Side-chain substitutions in a minibinder against a DUF7668 protein

The starting design was a 63-residue minibinder set against a DUF7668 domain-containing protein from Bacillota. All structures and binding outcomes described here were predicted computationally, not measured.

Target sequence: MTEQHREQAIETVKNILHVLHEKRYEDLPSCVDEMEFDDTETIRECIQGTLEMNDFDAFDEYGVPCSFQPQYEYHHEVRFYEYSDASGFAVDYELTSGGELTYLCLQLIFLYRDGGLKRIFHTIDPQ

Starting binder: GYYYIILNKKEFEKLIKFLSKAFPKSLAQMIVSKLGDNYRLEIRSPRLYFFLERILKKIDEQQ

Here is the predicted structure of the unmutated complex.
């Protein structure tokens, strides 16, 4: 994984966070090359239901500091996990609202391809 | 290690209704057992545990 790959992955995370912050779920596919789950209305329902249940208004933009550190391993930054077969890497980003952890994690997959990275939206879930 | 959450019937029904719609995969990964009039959730994921704990605290605050 090169520094350019890291920068491209971080840019993808920023764009997704902006779309989520503005609740423009139909624009999520434009941030990536592939959606593993292509039903953006189901994504909207899951996220809005979660925000509502927790009295959250919206996810924060990229890089808003978390005011709480949980009793498990947590990173404020984009986390990179290189695949052992060198096919690509995974990215995790903990989603916050008003600086509080939501315990939802944005999970992306990046596969090495000729001409750069194939960017895949994997999921947003509490796993 | 496992995490455990004990719910009354009201909390359980509200939580399961939400999870079955929003996160059915997470629901399928929990072991649910009945404990008298209450329900016990058995959870392996720390993130899922804290996710559910926060939701339950919000439910209880609305009582």
């Amino acid at each position: 994984m090169t520094e350019q790959h890291r920068e491209q992955a971080i840019e993808t995370v920023k764009n997704i966070l902006h779309v989520l912050h503005e609740k423009r779920y139909e624009d999520l596919p434009s941030c990536v090359d592939e959606m593993e789950f292509d039903d953006t209305e189901t994504i909207r329902e899951c996220i809005q239901g979660t925000l509502e249940m927790n009295d959250f208004d919206a996810f924060d933009e990229y890089g808003v500091p978390c005011s709480f550190q949980p009793q498990y391993e947590y990173h404020h930054e984009v986390r990179f996990y290189e695949y052992s077969d060198a096919s690509g890497f995974a990215v995790d980003y903990e989603l916050t609202s008003g600086g509080e952890l939501t315990y939802l994690c944005l999970q992306l997959i990046f596969l090495y391809r000729d001409g750069g990275l194939k960017r895949i939206f994997h999921t947003i879930d509490p796993q | 290690g496992y995490y455990y959450i004990i719910l009354n019937k009201k909390e359980f029904e509200k939580l399961i209704k939400f999870l079955s719609k929003a996160f059915p995969k997470s629901l399928a990964q929990m072991i649910v057992s009945k404990l008298g009039d209450n329900y016990r959730l058995e959870i392996r994921s720390p993130r899922l545990y804290f996710f559910l704990e926060r939701i339950l605290k919000k439910i209880d605050e609305q009582q």

The binder's third helix lay across the target. From it, Arg47 formed a salt bridge with target Glu94, Leu48 made a backbone hydrogen bond with target Pro126, and Phe50 and Phe51 rested against target Tyr103. Farther along, binder Arg54, Ile55 and Lys58 met the target helix ending in Met53 and Asn54. Binder Phe18 and Ala22 leaned on that same helix, while Phe23, Ser26 and Gln29 faced the target's C-terminal tail. Each mutant was compared with its parent, the best design up to that point, and every substitution was in the binder.

Changing Pro46 to Leu, Lys58 to Tyr and Ile59 to Thr lowered predicted affinity. Leu46 touched target Tyr72 as proline had, Tyr58 lay against target Asn54 and Asp55, and Thr59 grazed target Met53. However, binder Arg47 and Phe50 lost contact with Tyr72, and Phe18 with target Thr50. These losses may have outweighed the gains, although no single substitution could be blamed.

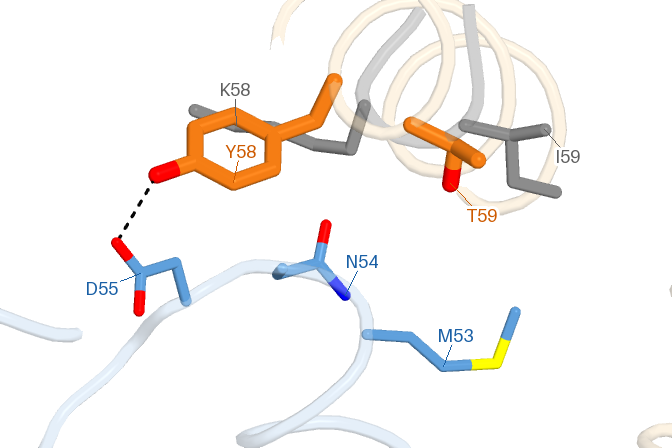
Lys58 to Tyr and Ile59 to Thr near target Met53, Asn54 and Asp55, with old side chains gray, new ones orange and target residues blue. Here and below, any dashes link polar atoms that lie close in one sampled model; the text counts only contacts that most of the models share.

The combination of Phe18 to Leu, Phe23 to Met and Lys58 to Gln was strongly disfavored by the calculation. No reliable binding arrangement emerged. Phe18 had covered target Thr50 and Met53, and Phe23 target Leu104, Asp125 and Pro126, so the replacements may have been poor stand-ins for two broad, rigid rings.

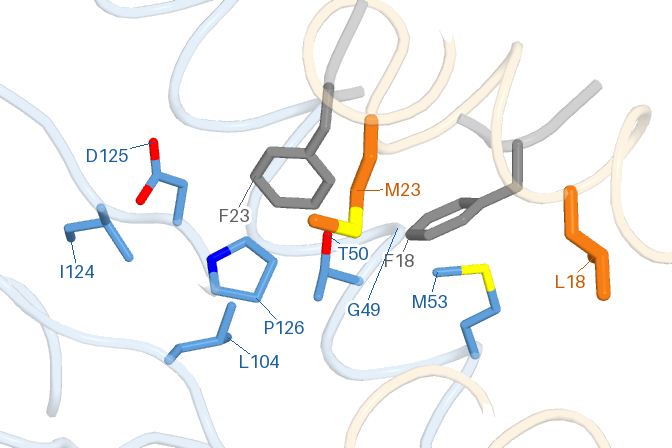
Phe23 to Met and Phe18 to Leu beside target Thr50, Met53, Leu104 and Pro126.

With Phe18 to Val, Phe23 to Trp and Phe51 to Asp, predicted affinity was far lower. The binder's placement became uncertain. Phe51 had sat among target Thr50, Tyr103, Leu104 and Pro126, a largely nonpolar site where a carboxylate would be costly to bury. The size changes at positions 18 and 23 could also have contributed.

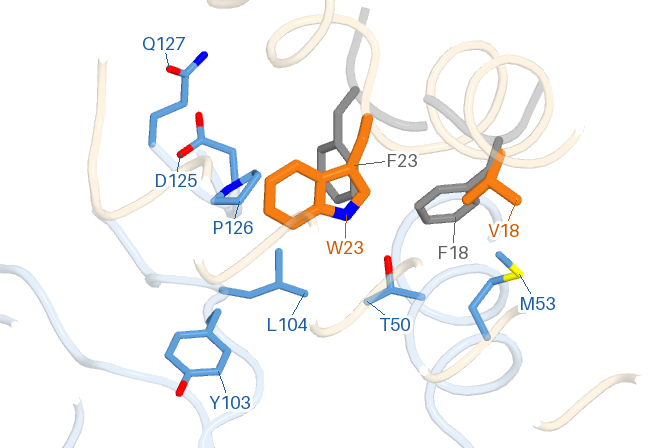
Phe23 to Trp and Phe18 to Val, overlaid on the parent's pose, near target Thr50, Met53 and Pro126.

The single substitution Phe23 to Tyr was computed to be favorable. This loop residue kept its contacts with target Leu104, Asp125 and Pro126, and now also touched and hydrogen-bonded to target Thr50. The added hydroxyl apparently supplied a polar contact while the ring went on packing. Although binder Arg47 lost touch with target Tyr72, this mutant became the parent.

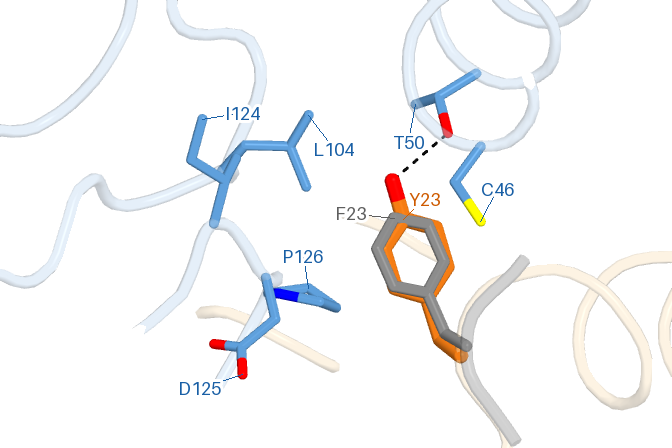
Phe23 to Tyr among target Thr50, Leu104, Asp125 and Pro126.

Changing Arg47 to Ile and Phe51 to Ala was computed to be highly unfavorable. The model could not place the binder with confidence. Isoleucine could neither pair with target Glu94 nor hydrogen-bond to the backbone of target Gln127 as arginine had, and alanine lacked the ring that had met target Tyr103 and Leu104. Either loss might have sufficed.

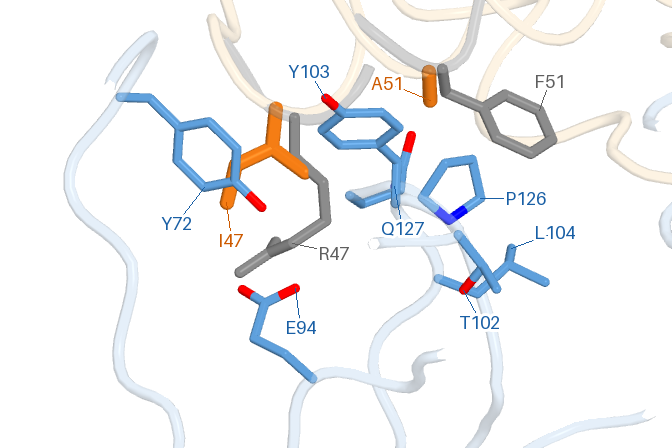
Arg47 to Ile and Phe51 to Ala, overlaid on the parent's pose, near target Glu94, Tyr103 and Pro126.

Predicted affinity fell sharply with Ala22 to Gly and Arg54 to Ser. Ser54 kept a hydrogen bond to target Asn54 but lost arginine's bond to that residue's backbone, its packing on target Phe56 and its salt bridge with target Glu100. Gly22 only brushed target Cys46, and glycine also tends to weaken helices. A few new contacts elsewhere evidently did not compensate.

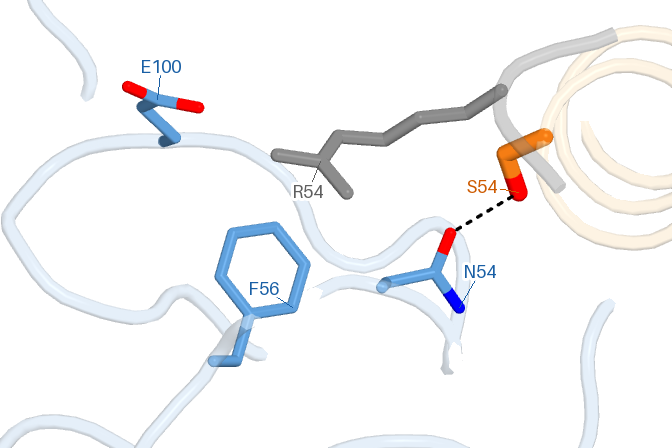
Arg54 to Ser beside target Asn54, Phe56 and Glu100.

The mutant carrying Ser26 to Glu and Phe50 to Lys was also strongly disfavored by the calculation. It yielded no dependable complex. Ser26 had hydrogen-bonded to target Gln127, and Phe50 had packed against target Gln71, Tyr72 and Tyr103. Losing that ring, or bringing a negative charge near target Asp125, could explain the result.

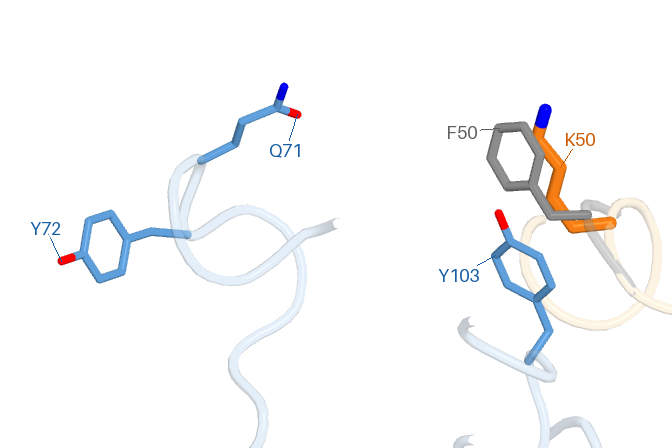
Phe50 to Lys near target Gln71, Tyr72 and Tyr103.

On its own, Arg54 to Glu gave a lower predicted affinity. Glutamate rested on target Tyr103 but gave up the contacts with target Asn54, Phe56 and Glu100. With Glu100 nearby, an acidic side chain probably met repulsion where arginine had found a partner.

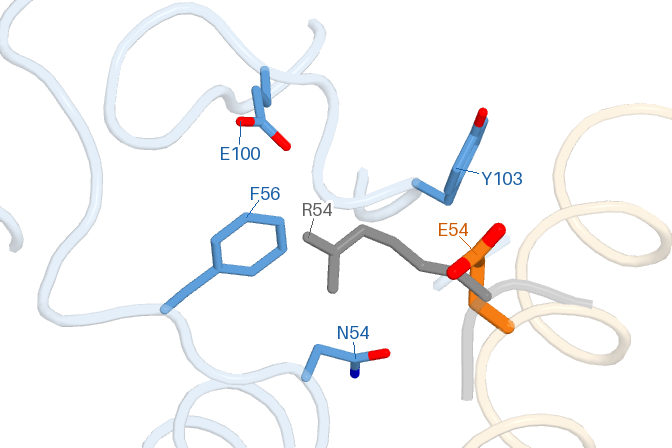
Arg54 to Glu among target Asn54, Phe56, Glu100 and Tyr103.

Pairing Arg47 to Met with Phe51 to Ala was computed to be very unfavorable. Again, no trustworthy pose was found. Methionine is longer and more flexible than isoleucine, but likewise offered no charge to target Glu94. Because both mutants also lacked Phe51, the effects of the two positions could not be separated.

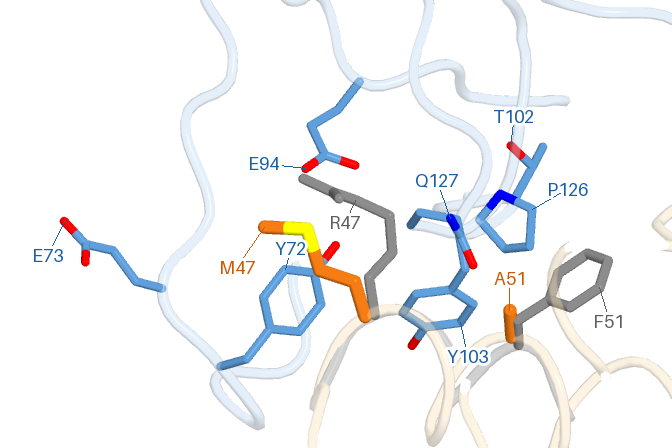
Arg47 to Met and Phe51 to Ala, overlaid on the parent's pose, near target Glu94, Tyr103 and Pro126.

Ser45 to His together with Arg54 to Trp made predicted affinity much lower. The binding geometry was left unresolved. Ser45, in a loop, had only skimmed target Pro126 and Gln127. Both replacements brought in rigid rings, and tryptophan may have fitted poorly where slender arginine had run past target Asn54 and Phe56.

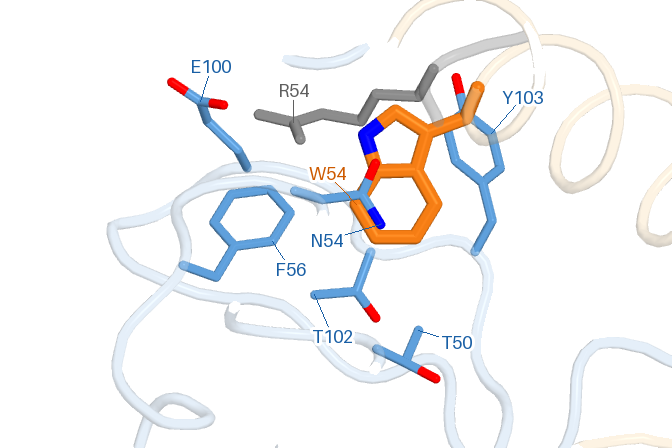
Arg54 to Trp near target Asn54, Phe56, Glu100 and Tyr103.

Tyr23 to Thr was disfavored by the calculation. Threonine kept contact with target Pro126, but lost target Leu104, Asp125 and the hydrogen bond to Thr50, and several other binder contacts shifted. A hydroxyl alone thus seemed insufficient: tyrosine's ring probably both filled the site and carried the hydroxyl out to its partner.

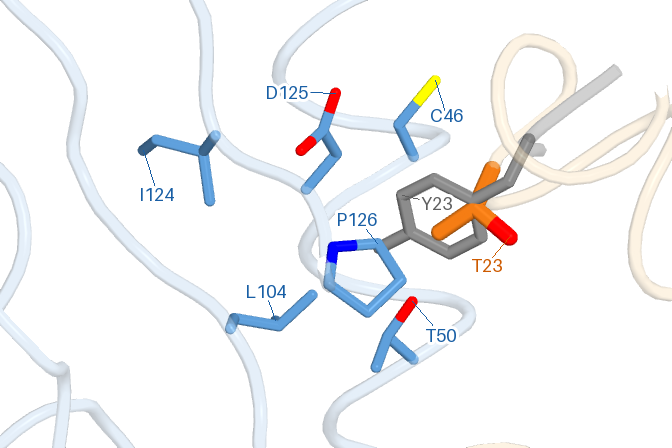
Tyr23 to Thr among target Thr50, Leu104, Asp125 and Pro126.

The substitution Arg47 to Lys was computed to be strongly unfavorable. Lysine preserved the salt bridge with target Glu94, but lost the packing on target Tyr103, Cys105, Pro126 and Gln127 and the hydrogen bond to the Gln127 backbone. The backbone bond between binder Leu48 and target Pro126 also disappeared. Positive charge was evidently not enough; arginine's flat guanidinium group, with its several hydrogen-bond donors, appeared to hold the target's tail in place.

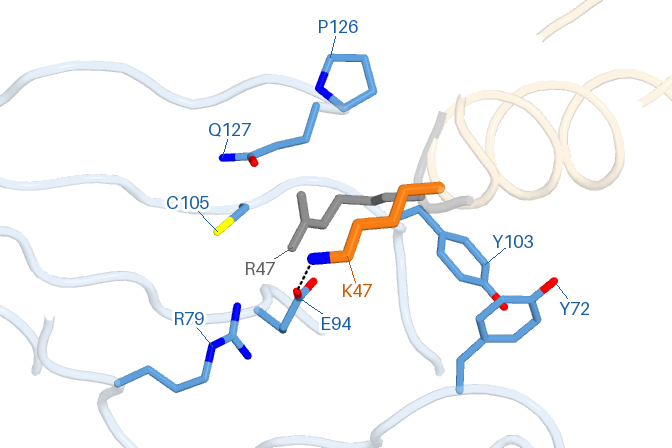
Arg47 to Lys among target Arg79, Glu94, Tyr103, Pro126 and Gln127.

Predicted affinity was higher with Gln29 to Asn, Pro46 to Glu and Arg54 to Met. Met54 packed against target Asn54, Phe56 and Tyr103, trading arginine's salt bridge and hydrogen bonds for nonpolar contact. Asn29 hardly touched target Gln127, like the glutamine before it, and Glu46 gave up proline's contact with target Tyr72. Methionine was a plausible source of the gain, but was not tested alone. All three substitutions passed into the new parent.

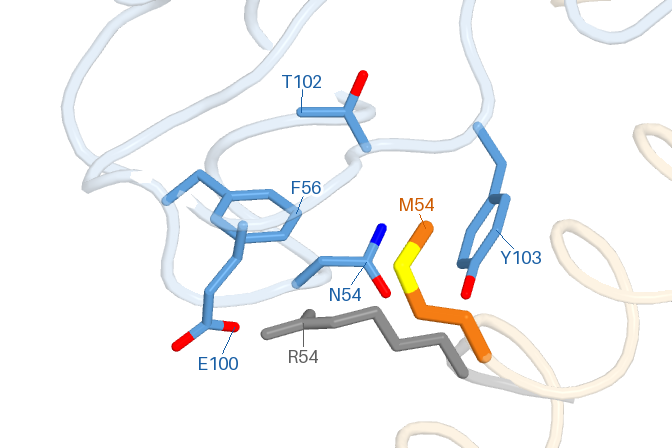
Arg54 to Met among target Asn54, Phe56 and Tyr103.

The set Ala22 to Thr, Ile55 to Val and Lys58 to Thr was computed to be unfavorable. Thr22 and Val55 made only glancing contact with the target helix. Thr58 still touched target Met53, but lost the packing on target Asn54 and the salt bridge that lysine made with target Asp55 in this parent. Binder Tyr23 also lost its hydrogen bond to target Thr50, suggesting a looser fit along the helix.

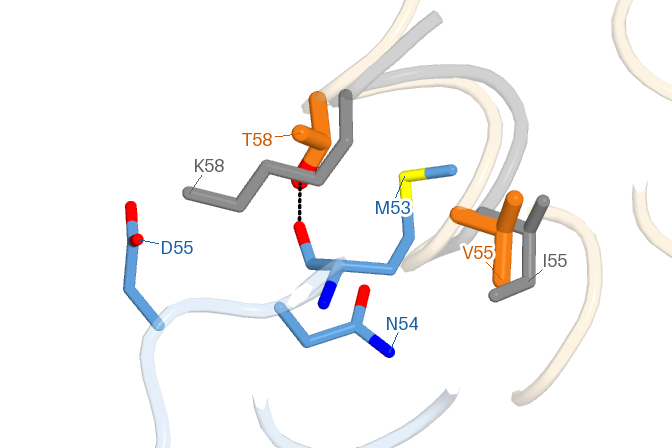
Lys58 to Thr and Ile55 to Val beside target Met53, Asn54 and Asp55.

Ile55 to Thr left predicted affinity essentially unchanged. Threonine kept the contact with target Met53 and added a hydrogen bond to target Asn54, which perhaps offset its smaller nonpolar surface. The parent, with Ile55, was retained.

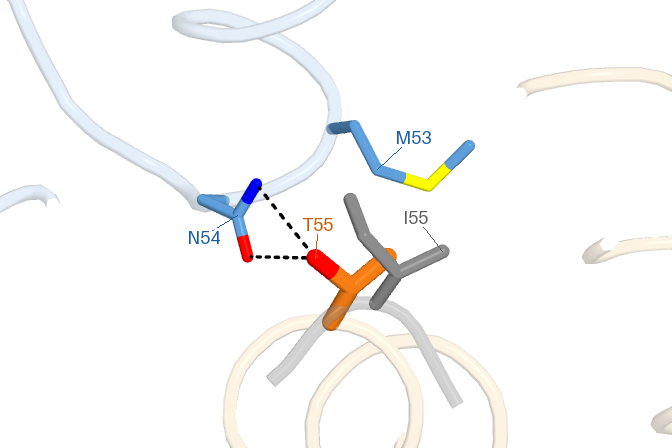
Ile55 to Thr beside target Met53 and Asn54.

Changing Ser26 to Gln lowered predicted affinity. Glutamine exchanged serine's hydrogen bond with target Gln127 for one with target Asp125, and packed along the tail from Asp125 to Gln127. The added contacts did not account for the decline, though ordering a longer side chain may have carried a cost.

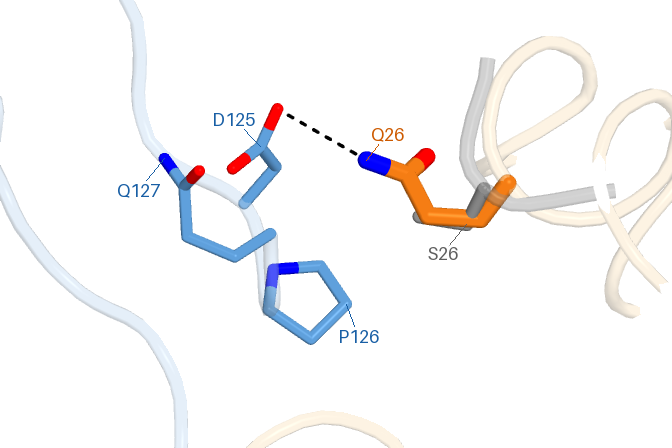
Ser26 to Gln beside target Asp125, Pro126 and Gln127.

Asn29 to Thr combined with Leu52 to Val was favored by the calculation. Thr29 made the same marginal contact with target Gln127 as asparagine, and neither residue at position 52 consistently touched the target. The contacts therefore offered no explanation, although the binder's own packing may have changed. Both substitutions were kept.

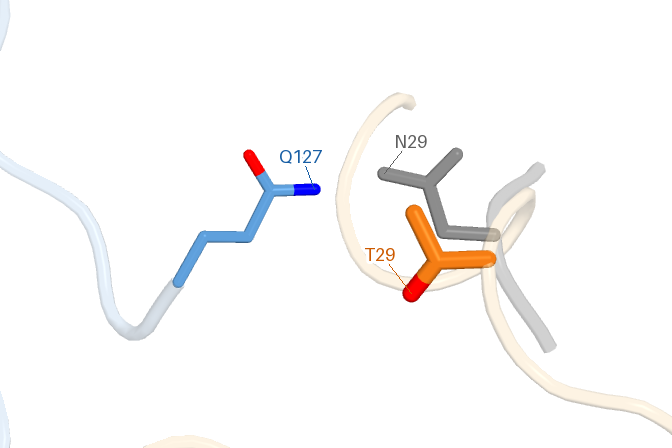
Asn29 to Thr near target Gln127.

This mutant was the best design overall, with a confidently modelled interface and a predicted affinity far above that of the start. It carried Phe23 to Tyr, Gln29 to Thr, Pro46 to Glu, Leu52 to Val and Arg54 to Met.

Final binder: GYYYIILNKKEFEKLIKFLSKAYPKSLATMIVSKLGDNYRLEIRSERLYFFVEMILKKIDEQQ

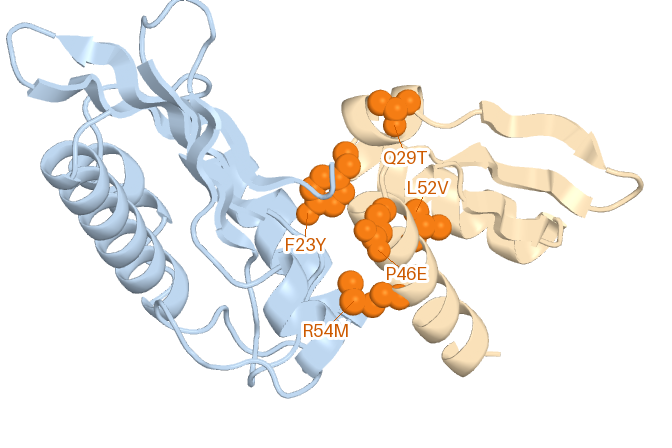
The final complex, with the target pale blue, the binder pale orange and the side chains that differ from the start as orange spheres.

For this target, the predictions favored two features most clearly: arginine at binder position 47, pairing with target Glu94 while gripping the C-terminal tail, and tyrosine at 23, packing on the tail while hydrogen-bonding to target Thr50. Around them, the better designs kept the Leu48 backbone bond to target Pro126 and phenylalanines at 18, 50 and 51 against target Thr50, Met53, Tyr103 and Leu104, although those rings were only ever replaced in combination. Position 54 appeared to suit a long, flexible side chain, methionine or arginine, that reached target Phe56. Serine was preferred at 26, position 55 accepted isoleucine or threonine, and Lys58 offered a partner to target Asp55. The predictions argued against lysine at 47, threonine at 23, glutamine at 26 and glutamate at 54, and, less directly, against trading the interface rings for small or charged side chains.